Side-chain swaps in a minibinder against a Sphingobacterium cupin

The starting design was a helical minibinder of 77 residues that lay with its second helix against a cupin from Sphingobacterium. All structures and changes in binding described here were computed, not measured.

Target sequence: MKTKTKNTPLSLYTALVFDKNKPLVALILETPMTKELRICLFEGVIIKDHKSPFPIVIHVQEGTMELGVEGDSFAMVKGDLICLEGGVMHNLKALENTIVRLSILKEDKLERVEQVINGN

Starting design: SELEEAAERLRELLENMTPEQFQEAREQFEIAFMVFGDSLDDMEDHLADFLEENYGIEFTEEQKPVMLKVLAEVLTQ

A model of the two together, with the target as the first chain:
């Protein structure tokens, strides 16, 4: 699924695809402030321990997964969400077919605006 | 070698991209990194799928680490 025309509704379910062996990531929506991604996880698929430099919100749109956060484990079901600060180690494990929405905050926009105003 | 040829094909593809295509590729690299981080095999799979679907270029499992190295060298500048 790719970015669409502004001011037009989009669906996380359009062209929904799962792969038994790997996560499938699609950019659904981009704003000046965020990227909104869909991650499709077939039952048993794992996103191994990793960290991201940006703060993220992980939202379970459908399904059930285990979220590992720096050694702790959380069961997340439909409707659950969590904010992870940048640099926080985490992993995801699908306990059934799961659709995750991932929101990534774009911080460089604020500095870019300041630089333009200050003439840098 | 076949690895060097794969790298060379990818570099040529990247050099021939329009600015819009290059920006899309950079965005896909950033997305892969943000979602998968230092899980390199997941990054490799995501980026290989992107390149195959949009440009028709394919990479074997042995070639994917070289693909990722080239993408990182070119797209993170």

Along helix 2, binder I31 rested on target L27 and L37, F33 on target P53, M34 on target F54 and I104, V35 on target V25, and F36 on target P23, V25 and I47. Around this nonpolar patch, binder E27, D41 and D49 formed salt bridges with target K35, K48 and K22, respectively. Each mutant was compared with the parent sequence, meaning the best design up to that point, and all swaps were in the binder.

The first mutant, D42Q, changed a helix 3 aspartate that only grazed target K48. Computed binding went up. The glutamine lay against K48 and hydrogen-bonded to the backbone of target I46 and K48, probably because it reaches farther than aspartate and its amide can donate hydrogen bonds. D42Q entered the parent sequence.

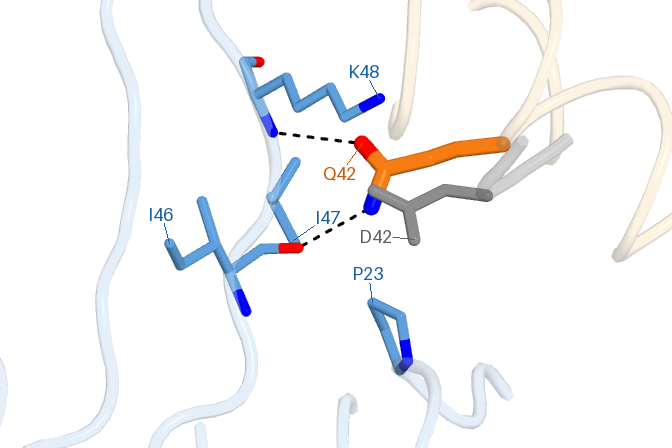
D42Q near target I46, I47 and K48, with the old side chain gray, the new one orange and target residues blue. Each close-up shows one of several predicted models, with close polar atoms joined by dashes; the discussion ignores those that don't recur across predictions.

F36N put a small amide in place of the ring that covered target P23, V25 and I47. The modelled interface deteriorated sharply, and the swap was dropped. The binder could no longer be placed reliably, which suggested that covering this nonpolar patch helped to anchor it.

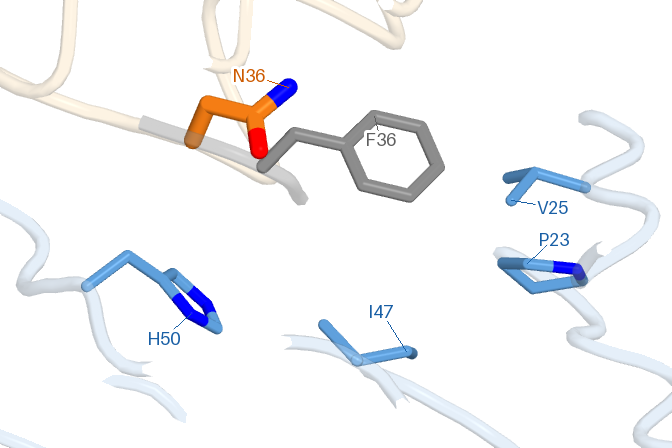
F36N with target P23, V25, I47 and H50.

In F29L, leucine replaced a helix 2 phenylalanine that touched target V113 and I117. The swap was predicted to improve binding and was kept. Leucine retained the V113 contact, while binder E30 gained a salt bridge to target K109 and binder M34 also reached that lysine. The smaller side chain may have let helix 2 settle differently against the target.

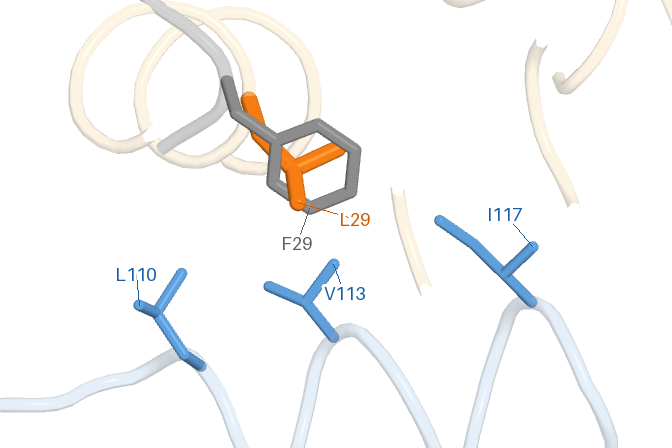
F29L beside target L110, V113 and I117.

A72K+E73Q altered helix 4, where the alanine sat against target I117 and the glutamate brushed target E114 and N118. Computed binding went down, so the parent sequence stood. Neither new residue held a steady contact, and the binder shifted, separating its L29 from target V113 and its E30 from target K109. A long, charged lysine may have suited the alanine's nonpolar site poorly, although the swaps were not tested separately.

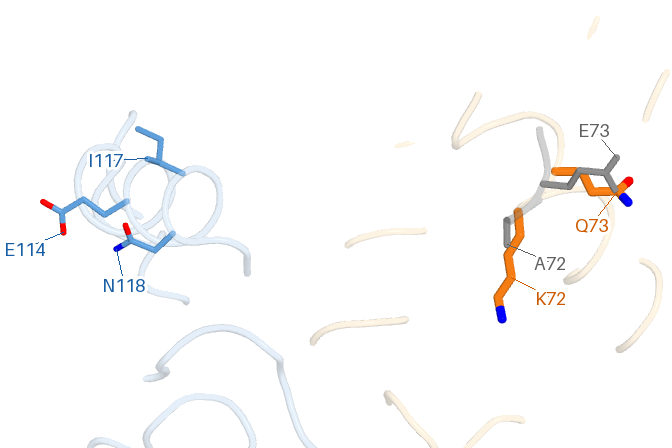
A72K+E73Q with target E114, I117 and N118.

The next mutant, I31Y+F36N, changed both the isoleucine lying on target L37 and the phenylalanine on target P23, V25 and I47. It was predicted to impair binding severely and was set aside. No dependable binding arrangement emerged. Because F36N alone had done the same, the effect of the tyrosine could not be judged.

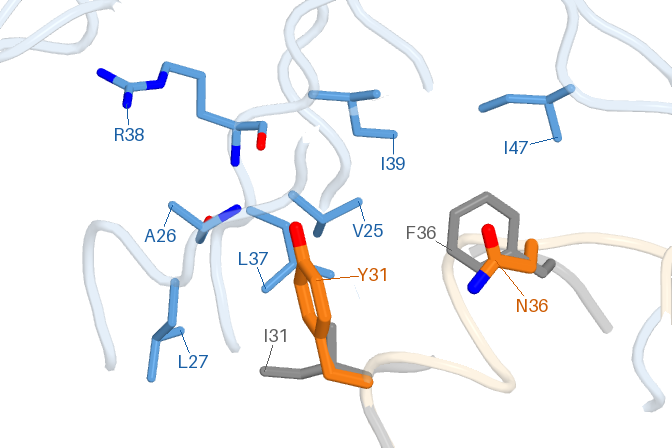
I31Y+F36N laid onto the earlier design's pose, near target V25, L27, L37 and I47.

M34W introduced tryptophan where methionine touched target F54, I104 and K109. Computed binding fell steeply, and methionine stayed. The ring contacted target S52, F54, I56 and I104, but binder E30 lost its salt bridge to target K109 and binder M43 lost contact with target I117. The rigid, bulky group was probably accommodated at the expense of the fit elsewhere.

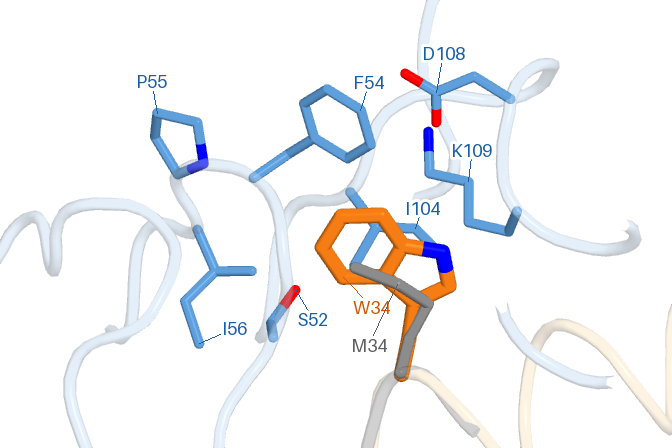
M34W among target S52, F54, I56, I104 and K109.

With F36T, a short, branched threonine replaced the ring over target P23, V25 and I47. The result was a large drop in computed binding, and the mutant was discarded. Its position on the target was uncertain. Threonine's methyl group was presumably too little nonpolar surface to stand in for phenylalanine.

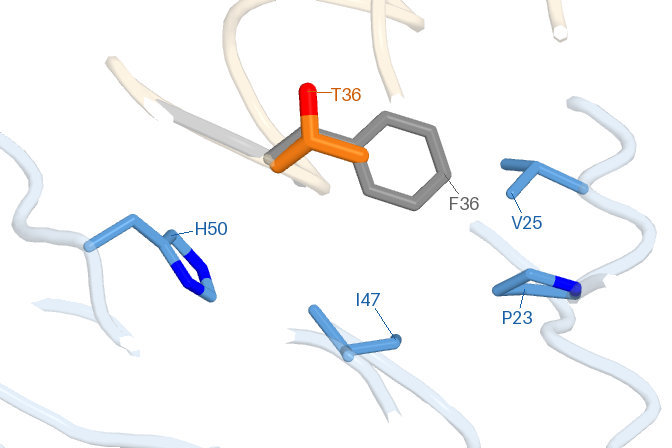
F36T near target P23, V25, I47 and H50.

F33L+S39N combined swaps in helix 2 and the following loop. The phenylalanine had contacted target P53, F54, V113 and V116, while the serine had only skimmed target K48, D49 and H50. The modelled interface improved, and both swaps were carried forward. Leucine lay against R112, V113 and V116 on the target helix, and asparagine hydrogen-bonded to the backbone of target K48 and D49. A neater fit on the helix, the added hydrogen bonds, or both could have accounted for the gain.

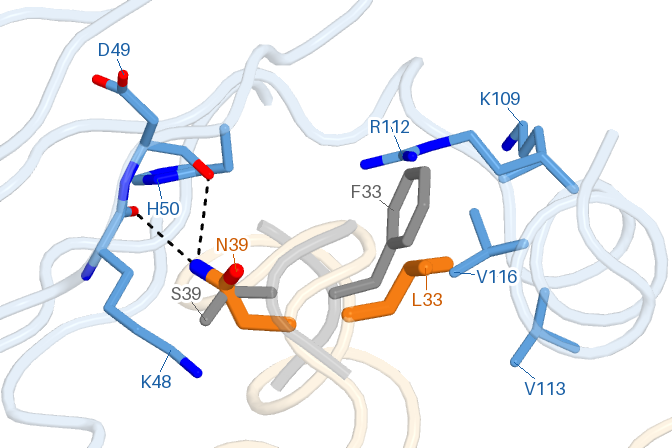
F33L+S39N with target K48, D49, R112, V113 and V116.

I31E placed a carboxylate where isoleucine now touched target V25 and L37. Predicted binding was strongly impaired, and the swap was rejected. Glutamate still reached L37 but not V25, and binder E27 lost both its contact with target L27 and its salt bridge to target K35. The likely cause was the cost of burying a charge against nonpolar strand residues.

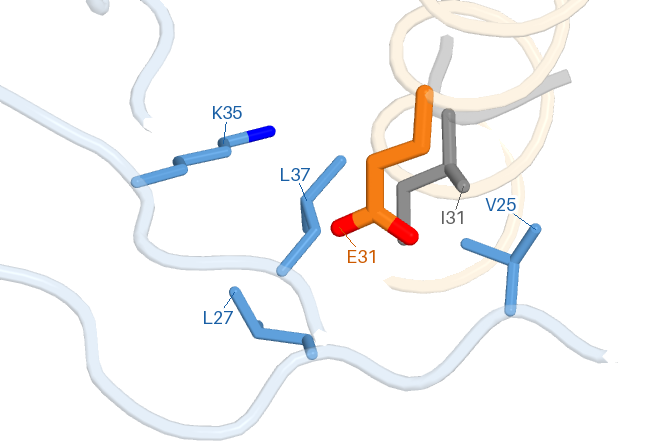
I31E beside target V25, L27, K35 and L37.

R26K+F36D exchanged a helix 2 arginine that leaned on target L110, along with the phenylalanine on target P23, V25 and I47. The modelled interface deteriorated greatly, and neither swap was retained. As with every other replacement of F36, the binder had no reliable placement. Loss of the ring was a plausible explanation, though the contribution of R26K remained unknown.

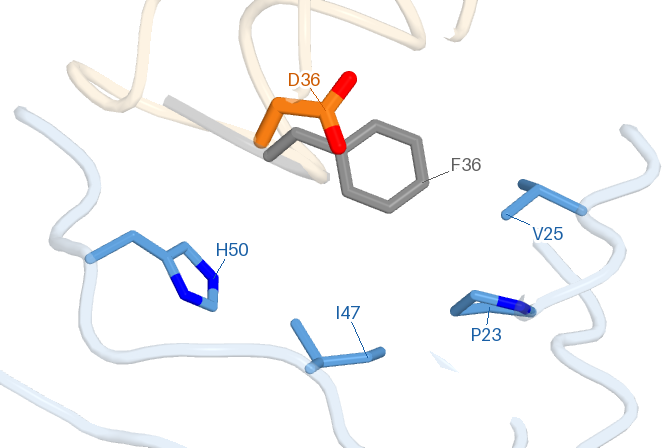
The F36D swap with target P23, V25, I47 and H50.

D41G removed the helix 3 side chain that formed a salt bridge with target K48. Computed binding declined, so the aspartate was retained. Glycine made no lasting target contact, and a new salt bridge between binder E30 and target K109 did not compensate. Besides removing the charge pair, glycine may have made the helix less stable.

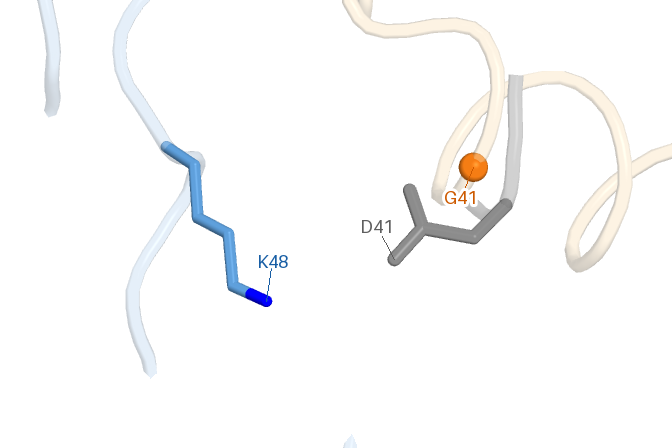
D41G next to target K48.

E27K reversed the charge of a helix 2 residue that touched target L27, paired with target K35 and lay near the like charge of target E30. This swap was predicted to impair binding and was not adopted. The lysine formed a salt bridge with target E30 but gave up L27 and K35. Those contacts were apparently worth more than relief of the repulsion.

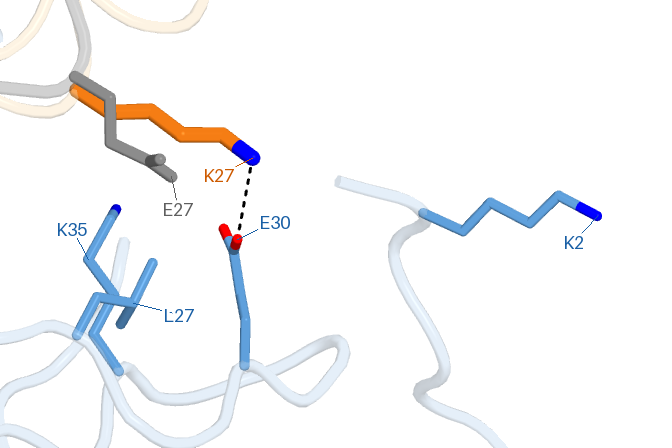
E27K among target K2, L27, E30 and K35.

In V35S, serine replaced a valine that rested on target V25 and hydrogen-bonded through its backbone to target H50. The modelled interface deteriorated, leaving the parent sequence unchanged. Both contacts survived, but binder L33 lost touch with target R112 and V113. A small polar side chain probably covered the nonpolar strand surface less well than valine.

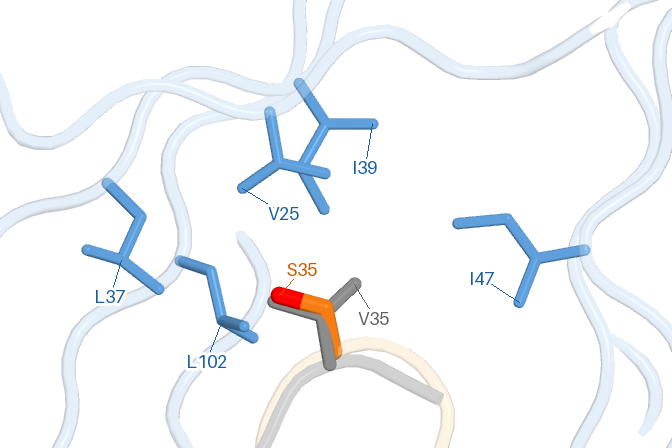
V35S with target V25, L37, I39, I47 and L102.

N39Y+K69W put aromatic rings in place of the loop asparagine bonded to the backbone of target K48 and D49 and a helix 4 lysine in marginal contact with target I117. Computed binding went down sharply, and the pair was dropped. Tyrosine lay against K48 and D49 without the hydrogen bonds, while tryptophan met target I117 and N118. The lost bonds may have outweighed the added contact, but neither swap was examined alone.

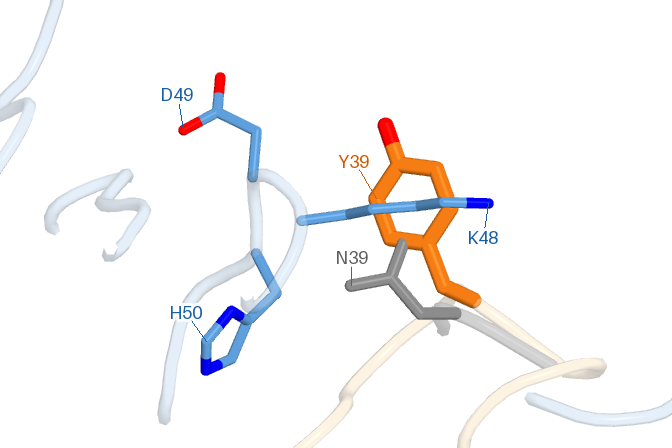
The N39Y swap beside target K48, D49 and H50.

T76S trimmed a methyl group from a helix 4 threonine in contact with target L110. Computed binding was essentially unchanged, and the parent sequence kept threonine. Serine still touched L110, so the methyl group seemed to contribute little.

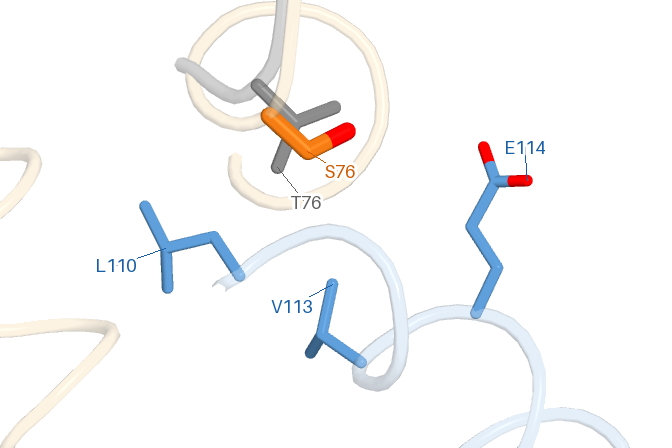
T76S near target L110, V113 and E114.

E27D+M34Q shortened the acid that touched target L27 and paired with target K35, and replaced the methionine that now lay on target I104 and D108. Together the swaps were predicted to improve binding, and both were kept. Aspartate preserved the K35 salt bridge and remained near target E30. Glutamine held on to I104 and added hydrogen bonds to target E107 and the backbone of target L105, while binder E30 gained one to the E107 backbone. An amide of roughly methionine's size may have suited this boundary between strand and polar loop, although the gain could not be assigned to either swap.

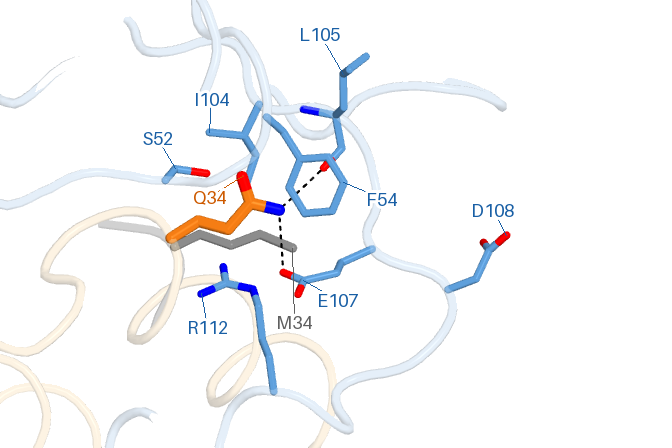
The M34Q swap with target F54, I104, L105, E107 and D108.

This mutant was the best design overall. It differed from the start by E27D+F29L+F33L+M34Q+S39N+D42Q, its interface was modelled with confidence, and its computed binding was far higher.

Final design: SELEEAAERLRELLENMTPEQFQEARDQLEIALQVFGDNLDQMEDHLADFLEENYGIEFTEEQKPVMLKVLAEVLTQ

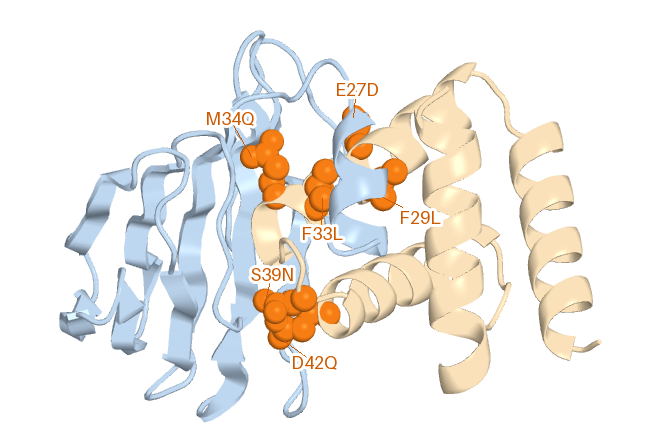
The final complex, with the target pale blue, the binder pale orange and side chains that differ from the start as orange spheres.

Taken together, the predictions favored a nonpolar face on helix 2 bordered by polar contacts. At its center, binder F36 covered target P23, V25 and I47, with the branched hydrophobic residues I31 and V35 of the binder alongside on the target strands. Leucine was preferred to phenylalanine at binder position 29 and, as part of a pair, at 33, both near the target helix. Amides that hydrogen-bonded to the target backbone featured in the favored designs: glutamine at binder position 42 and, in paired swaps, asparagine at 39 and glutamine at 34. Acids at binder positions 27 and 41 suited target K35 and K48. The predictions disfavored polar or charged replacements at binder positions 31, 35 and above all 36, tryptophan at 34, lysine at 27 and glycine at 41, as well as the pairs A72K+E73Q and N39Y+K69W.